# Shaping a nanobody against a bacterial IclR-ED domain-containing protein

The starting design was a nanobody (VHH) of 119 residues, and it had no well-defined seat on its target, a bacterial IclR-ED domain-containing protein. Every structure and change in binding described here was computed, not measured.

The target, possibly a single domain of the protein: MERRQRTSARPAKGRLNTAGPARIEGLHLPHIEAFLEEGEITLGLMSPVGYVAIAADSSNALAMLKRRFGESLPDLLLRLDAAIAYALKEGDFIDEITPP

The starting nanobody: QGQLVESGGGLVQPGGSLRLSCADAGSISRFFFMAWYRQAPGKERELVARIFNNGSTDYADFVKGRFTISRDNAKSTLYLQMNSLKPEDTAMYYCARGFNPLREDSGYWGQGTRVTVSA

Modelled complex:
Amino acid sequence: MERRQRTSARPAKGRLNTAGPARIEGLHLPHIEAFLEEGEITLGLMSPVGYVAIAADSSNALAMLKRRFGESLPDLLLRLDAAIAYALKEGDFIDEITPP
Amino acid sequence: QGQLVESGGGLVQPGGSLRLSCADAGSISRFFFMAWYRQAPGKERELVARIFNNGSTDYADFVKGRFTISRDNAKSTLYLQMNSLKPEDTAMYYCARGFNPLREDSGYWGQGTRVTVSA
Repeated sequence: MERRQRTSARPAKGRLNTAGPARIEGLHLPHIEAFLEEGEITLGLMSPVGYVAIAADSSNALAMLKRRFGESLPDLLLRLDAAIAYALKEGDFIDEITPP
Repeated sequence: QGQLVESGGGLVQPGGSLRLSCADAGSISRFFFMAWYRQAPGKERELVARIFNNGSTDYADFVKGRFTISRDNAKSTLYLQMNSLKPEDTAMYYCARGFNPLREDSGYWGQGTRVTVSA
């Protein structure tokens, strides 16, 4: 029962040389890739703030995201990639850490 | 780009108090935290206190209970209320912006404000 259907329902682990690539093939992070030429990505638990995903360089934090309950790492990275794109296009940034 | 300007230092006797201020002349809001650092003669610069954008605070073990960091967003000003000062608190105090919680070497540092605690 090997297939890419594994992403449709839950996780079974299949076998065979194709099981892992589906997640890698589905993860496209072009803005993160470009940003890493001159900037840094920080992921993890940052007490006392919580679990964060931050894109920053030496002068600015372009995106400051907080991981949602149950959010997978690929989805968090996709959200960060979109947040970087937003910041570069709009000249603004997403900050999920500062209260409204 | 605005400059951080520290003030409020001075000479004080042990047990005294000072309130340091840091004016952020810029309108920059792209940082993760603001902080006070200090450097005593012959020592490395060390973190004193941080305040994050969500209002959470973090203090070095040696200053907890005596100092309070706060921020007035309307005035773009960071404060450090320093009580029960000891001679070992003598140092230059610097305000800084933090862009990455894992790095202490980024951001602008002003010229600092001198705090001297002696009889």

Residues are numbered sequentially along each chain, not by an antibody scheme. All swaps were in the binder, and each variant was built on the working design, meaning the best design up to that point.

## 1. F99R

Introducing F99R gave a decline in predicted binding. The swap replaced an aromatic ring in CDR3 with a flexible, positively charged side chain. Neither version could be placed reliably on the target, so no contact explained the decline.

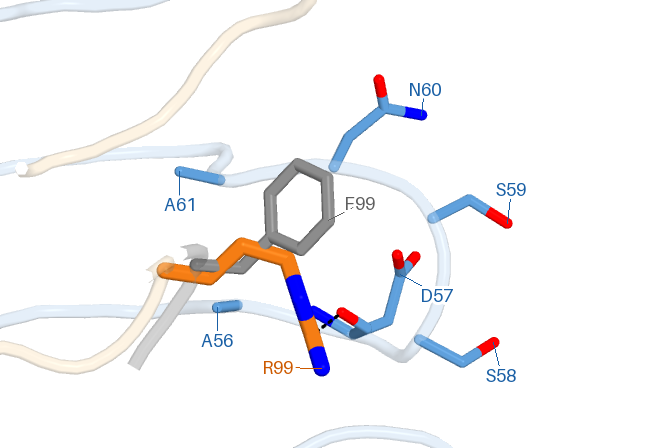
F99R near target residues A56 to A61, with the old side chain in gray, the new one in orange and the target's residues in blue. These views use one predicted model apiece and draw its polar contacts as dashes; only those that persist from model to model count as bonds in the text.

## 2. F31Y/F99R/S106R/G107Y

After F31Y/F99R/S106R/G107Y, modelled binding was reduced. CDR1 gained a hydroxyl group, while CDR3 gained two arginines and a tyrosine. The binder's position was still unresolved, and the four effects could not be separated. The starting sequence remained the working design.

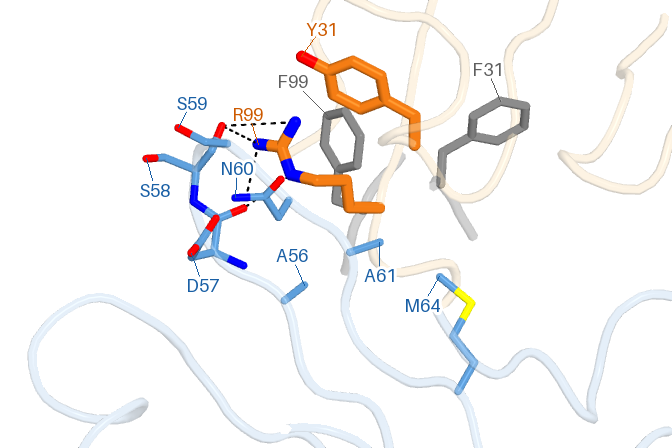
F99R and F31Y with target residues A56 to A61 and M64.

## 3. N53S/N54D/D58V

N53S/N54D/D58V made the binder far more potent in the prediction, and all three CDR2 swaps were carried forward.

The nanobody now had a definite seat. Its S53 lay against target T98 and formed a hydrogen bond with it, D54 rested on target V49 and I97, and V58 grazed target S47 and P48. A short hydroxyl side chain plausibly suited the space beside T98, and removing the charge at binder position 58 may have helped near the proline. No swap could be credited alone.

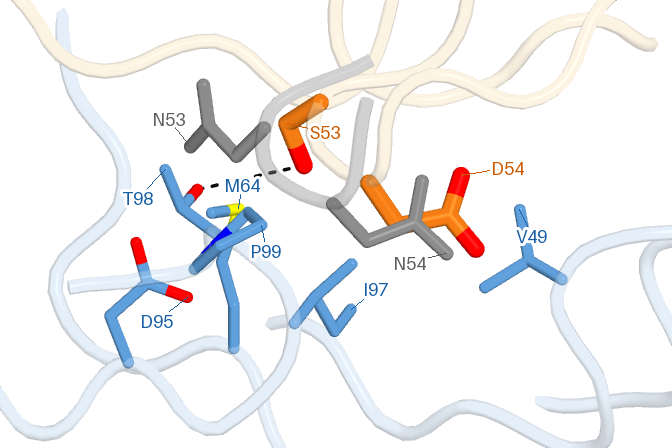
N53S and N54D with target residues including V49, I97, T98 and P99.

## 4. S53N/D54N/V58N/G107W

With S53N/D54N/V58N/G107W applied, binding was expected to fall sharply. The variant restored the original asparagines, removing the serine that bonded to target T98 and the aspartate beside target V49 and I97, and the defined binding mode disappeared. Undoing the CDR2 arrangement was the simplest explanation, although the bulky W107, at a position previously without lasting contact, could have contributed.

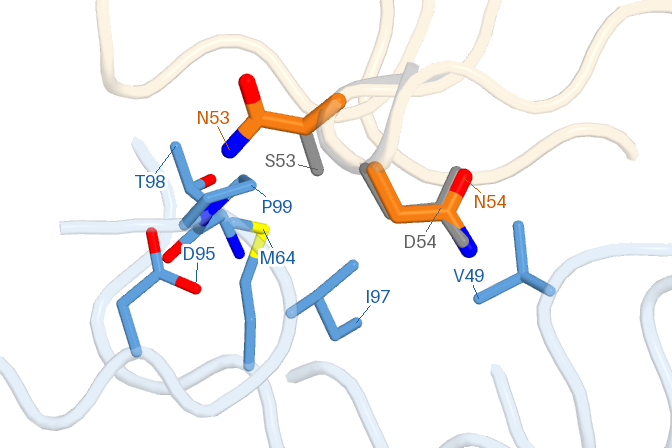
D54N and S53N laid onto the earlier design's pose, near target V49, I97 and T98.

## 5. F99R

Introducing F99R into the new working design brought a large decline in predicted binding. Binder F99 had rested against target A56, N60 and A61, whereas the arginine variant found no settled position. Alanines offer small nonpolar surfaces that a ring can cover, but their methyl groups cannot compensate a buried charge. That mismatch probably accounted for the cost of this isolated swap.

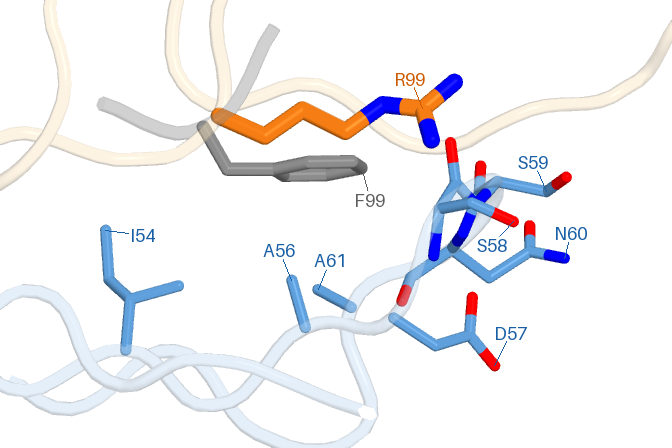
F99R laid onto the earlier design's pose, near target I54, A56, N60 and A61.

## 6. S53R/F99L/Y108R

Computed binding after S53R/F99L/Y108R was greatly reduced, and the complex lost its clear geometry. A long arginine replaced the serine at target T98, leucine replaced the ring over target A56 and A61, and another arginine replaced a tyrosine that had only brushed target S59. The first two swaps disturbed closer contacts and were therefore the likelier causes.

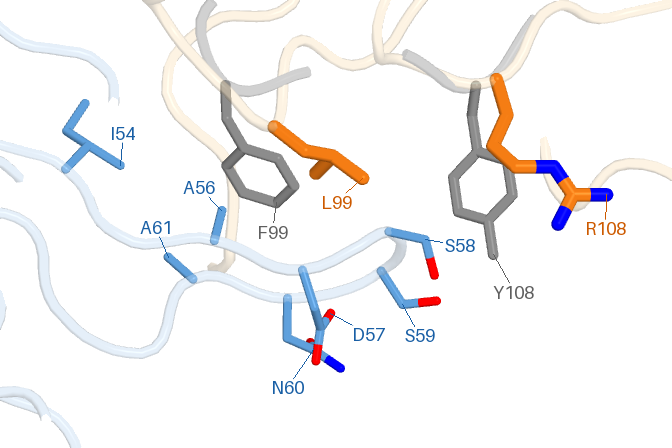
F99L and Y108R superimposed on the earlier design's pose, beside target I54 and A56 to A61.

## 7. F32W

F32W left the binder far less potent than the working design, according to the prediction. In CDR1, F32 had nestled among target M46, V49, V52, I54 and I97, a hydrophobic patch formed mostly by strands.

Tryptophan kept most of these neighbours but lost V52, and the binder shifted. Its V58 gained contact with target P48, and its N100 reached target A56 and hydrogen-bonded to target E40. In exchange, binder S53 lost its bond to T98, and binder F99 left A56 and A61. The larger ring apparently fitted only by displacing the rest of the interface.

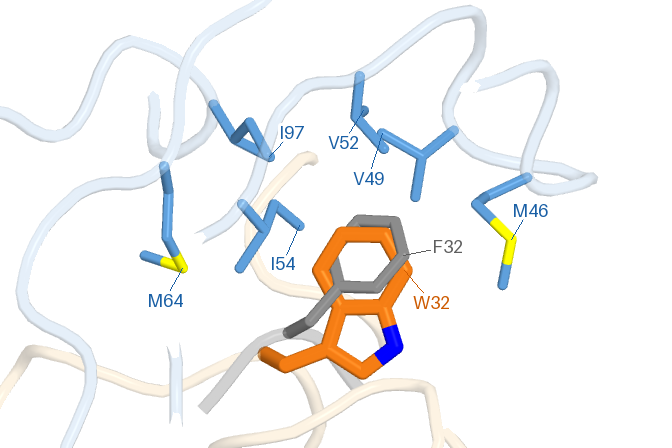
F32W among target M46, V49, V52, I54, M64 and I97.

## 8. S29T/N100D/Y108N

With S29T/N100D/Y108N applied, predicted binding was roughly maintained, and the swaps were not kept. T29 gave up a faint contact with target S59 and N60, D100 sat on target T42 as the asparagine had, and N108 skimmed target S58 instead of S59. Elsewhere, binder F99 gained target M64 while binder L102 lost target M46. The three swapped positions seemed tolerant of these polar replacements.

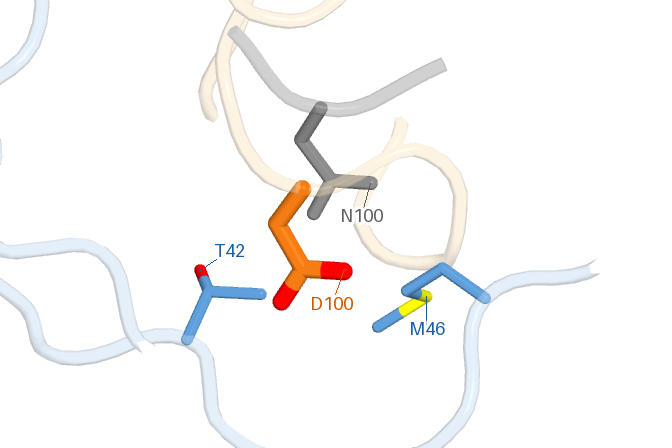
N100D beside target T42 and M46.

## 9. D54I/T57L/P101Y

Introducing D54I/T57L/P101Y produced a steep drop in modelled binding. Before the swaps, D54 had met target V49 and I97, T57 had lightly touched target P48, and P101 had leaned on target M46. Afterwards the binder could not be placed with confidence. Extra nonpolar bulk was no guarantee of fit, even beside hydrophobic residues, and losing proline's rigidity may also have loosened CDR3.

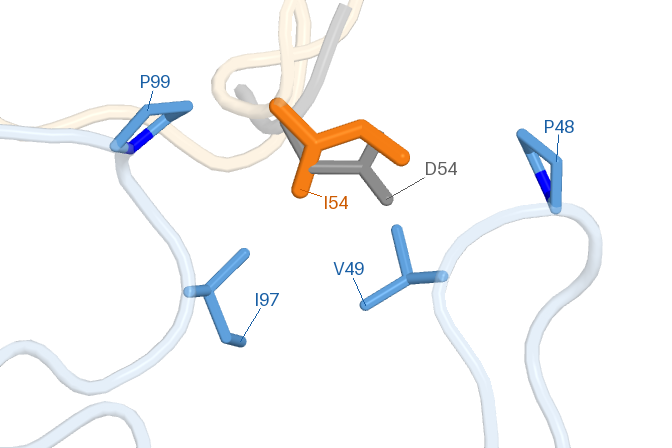
D54I with target P48, V49, I97 and P99.

## 10. F31Y/F32L/V58E/L102Y

Binding after F31Y/F32L/V58E/L102Y was predicted to be much weaker. L32 still reached target I54 and I97, but no longer M46, V49 or V52. Little else changed: Y31 stayed at the edge of target M64, Y102 stayed on target M46, and E58 grazed target S47 but not P48. Poorer coverage of the hydrophobic patch was the likeliest cause, though the new charge at position 58 could not be excluded.

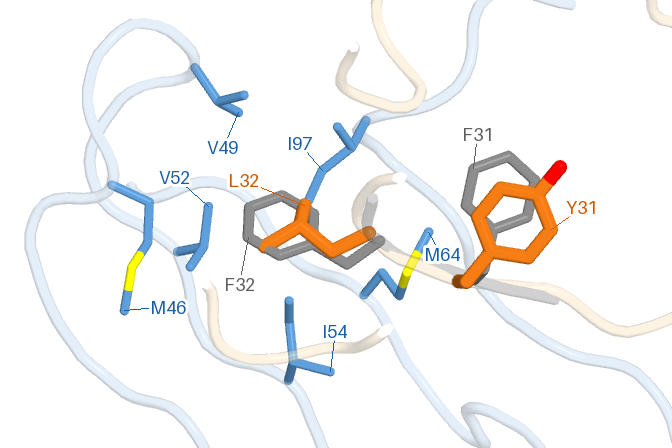
F32L and F31Y with target M46, V49, V52, I54, M64 and I97.

## 11. F32N/D54N/V58K

F32N/D54N/V58K was predicted to render the binder far less potent, and no reliable arrangement remained. N32 offered a small polar amide to the patch around target V52 and I54, where it would find little to replace its hydrogen bonds with water. The other swaps made CDR2 more positive near target P48 and V49 and may have added to the loss.

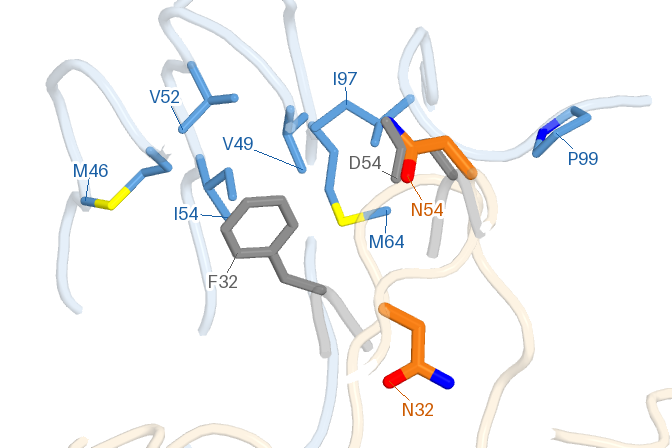
F32N and D54N laid onto the earlier design's pose, near target M46, V49, V52, I54 and I97.

## 12. R30H/F31W/F52V/N100T

With R30H/F31W/F52V/N100T applied, computed binding fell heavily. H30 kept the backbone hydrogen bond to target N60 and the contact with target F93, and added a backbone-to-backbone bond with target A61. W31 remained marginal at target M64.

However, V52 lost the phenylalanine's close fit against target P48 and V49, and T100 loosened from target T42. Binder F32 also traded target M46, V49 and V52 for M64. These losses seemingly outweighed the gains, which included a hydrogen bond from binder K75 to target T98.

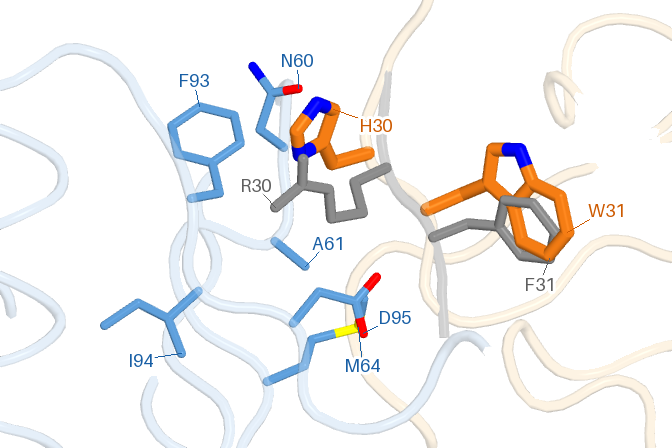
R30H and F31W with target residues including N60, A61, M64 and F93.

## 13. F32L/S53Q/Y108S

Introducing F32L/S53Q/Y108S led to a large decline in expected binding. L32 missed target V49 and V52, while the longer Q53 only skimmed target I97, T98 and P99, without serine's hydrogen bond. S108 remained peripheral. Binder D54 and L102 also lost their respective contacts with target V49 and M46. Leucine again covered less of the patch than phenylalanine, although its cost could not be separated from that of the other swaps.

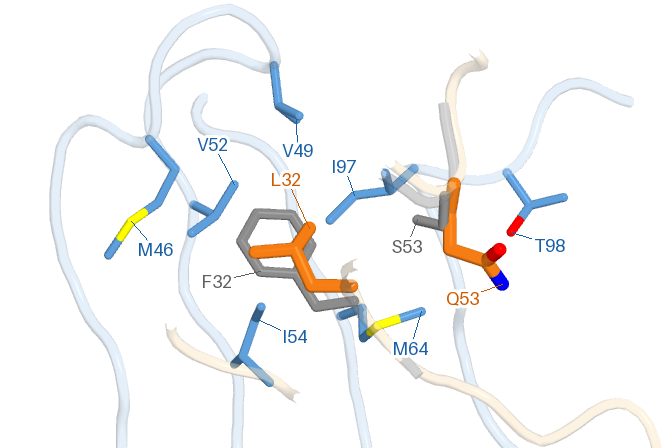
F32L and S53Q with target residues including V49, V52, I97 and T98.

## 14. S53Y/D54M/F99H

After S53Y/D54M/F99H, modelled binding was far lower and the binder's placement became uncertain. Larger side chains replaced the compact CDR2 pair that had met target T98, V49 and I97. Histidine kept a ring at the position that had faced target A56 and A61, but a smaller and more polar one. Crowding in CDR2, poorer nonpolar contact in CDR3, or both could have been responsible.

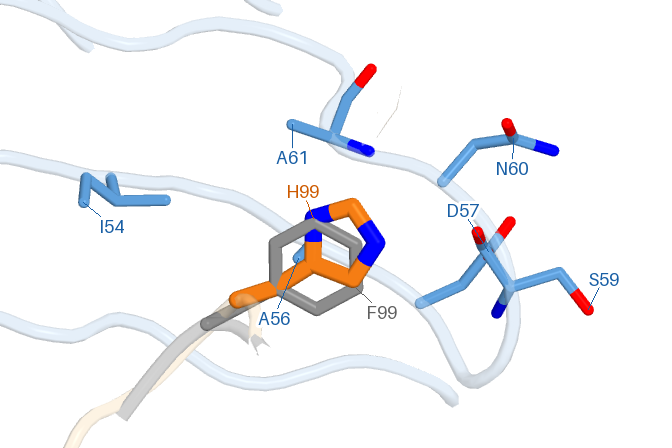
F99H superimposed on the earlier design's pose, near target I54, A56, N60 and A61.

## 15. S106R

S106R made the binder more potent in the prediction and joined the working design. Serine had scarcely reached target E40, but the longer arginine lay against it and formed a salt bridge. Binder R30 also engaged target N60 more closely and gained hydrogen bonds to that residue and to the backbone of target A61. The benefit belonged to this single swap, most likely through the pairing of opposite charges.

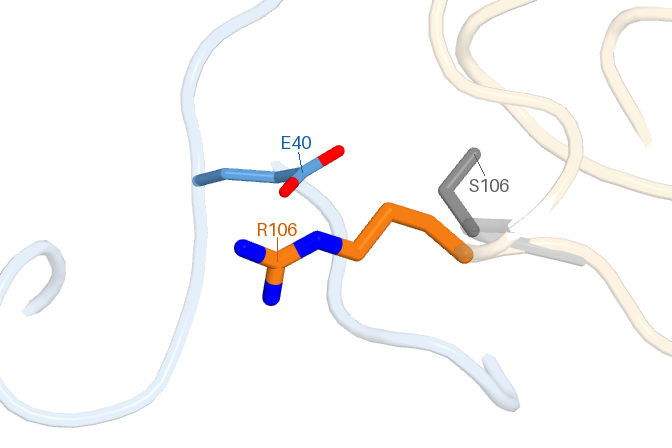
S106R beside target E40.

## 16. R30F/S56W/Y108S

With R30F/S56W/Y108S applied, predicted binding dropped steeply, and the nanobody no longer had a clear seat. A phenylalanine side chain could not supply R30's hydrogen bonds to target N60 and A61, and tryptophan may have been too large where S56 had fitted against target P48. Y108 had made only glancing contact with target S58, so its replacement was a less obvious cause.

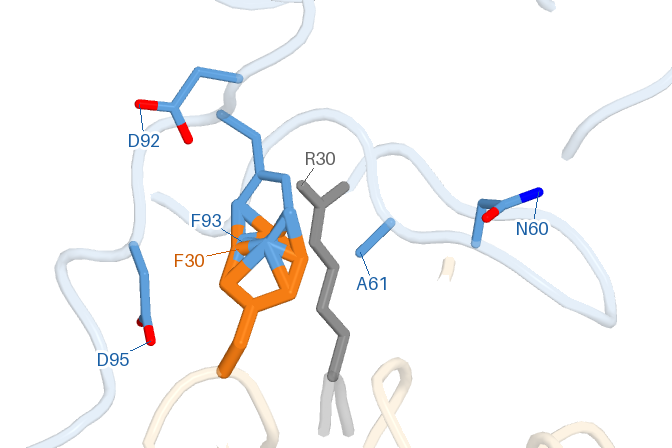
R30F with target N60, A61, D92, F93 and D95.

## 17. P101V

Introducing P101V gave a decline in computed binding. Proline had pressed against target M46, whereas valine hardly reached it, and the neighbouring binder residue L102 lost its own contact with M46. Valine is similarly sized and nonpolar, so proline's advantage probably lay in its ring, which restricts the backbone and may have held both residues toward the methionine.

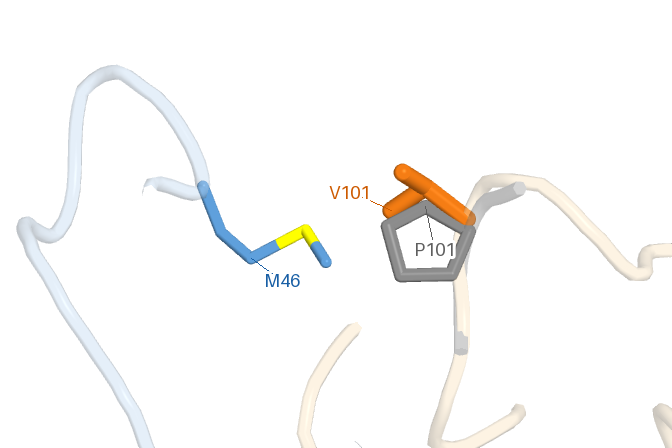
P101V beside target M46.

## 18. R30Q/F31Y/L102Y/G107M

Predicted binding after R30Q/F31Y/L102Y/G107M was improved, and all four swaps were kept. Q30 preserved the contacts with target N60 and F93 and the hydrogen bond to the backbone of target A61, though not the bond to N60. Y31 still grazed target M64, Y102 took over leucine's contact with target M46, and M107 had no consistent partner.

These contacts did not explain the gain. F31Y and L102Y had also appeared in variant 10, which strengthened the suspicion that F32L or V58E caused that earlier loss.

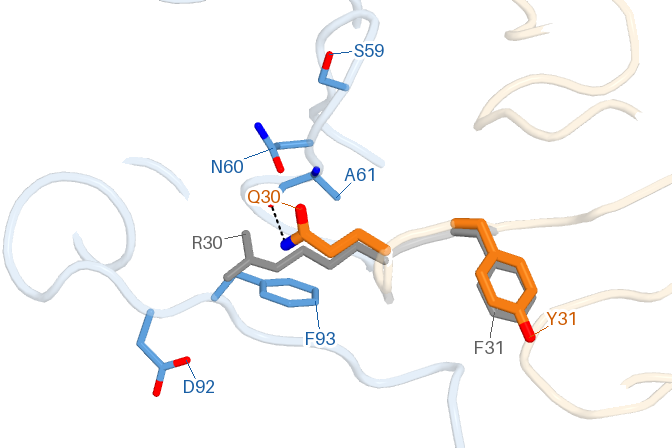
R30Q and F31Y with target S59, N60, A61, D92 and F93.

## The final design and what the target favored

Variant 18 was the best design overall, with a confidently modelled interface and far better predicted binding than the start. It carried R30Q/F31Y/N53S/N54D/D58V/L102Y/S106R/G107M.

Its sequence: QGQLVESGGGLVQPGGSLRLSCADAGSISQYFFMAWYRQAPGKERELVARIFSDGSTVYADFVKGRFTISRDNAKSTLYLQMNSLKPEDTAMYYCARGFNPYREDRMYWGQGTRVTVSA

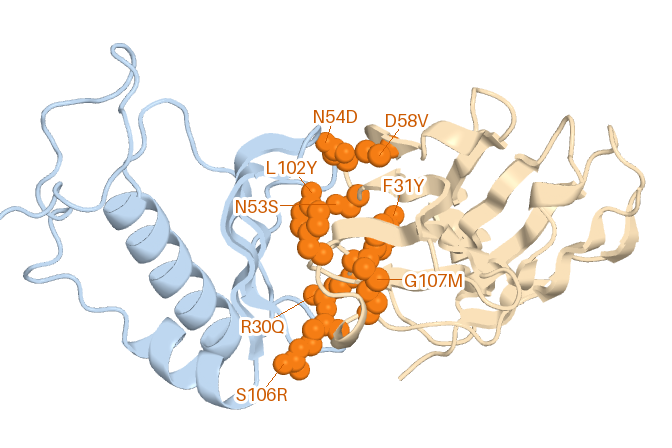
The final complex, with the target in pale blue, the binder in pale orange and the side chains that differ from the start as orange spheres.

The predictions favored an interface built around two binder phenylalanines. F32 covered target M46, V49, V52, I54 and I97, while F99 lay against target I54, A56, M64 and the loop from S59 to A61. Further nonpolar contact came from binder F52 on target P48 and V49, and from a rigid P101, together with Y102, on target M46.

Around this core, they favored well-placed polar side chains: a small hydrogen-bonding serine at binder position 53 for target T98, compact residues at 54 and 56 beside target V49 and P48, a hydrogen-bond donor at 30 for the backbone of target A61, and arginine at 106 opposite target E40.

The clearest things to avoid, each isolated by a single swap, were a larger ring at binder position 32, arginine at 99 and valine in place of proline at 101. Combined swaps also argued, less directly, against shrinking the binder's F32 or F52 and against crowding CDR2 with bulky residues.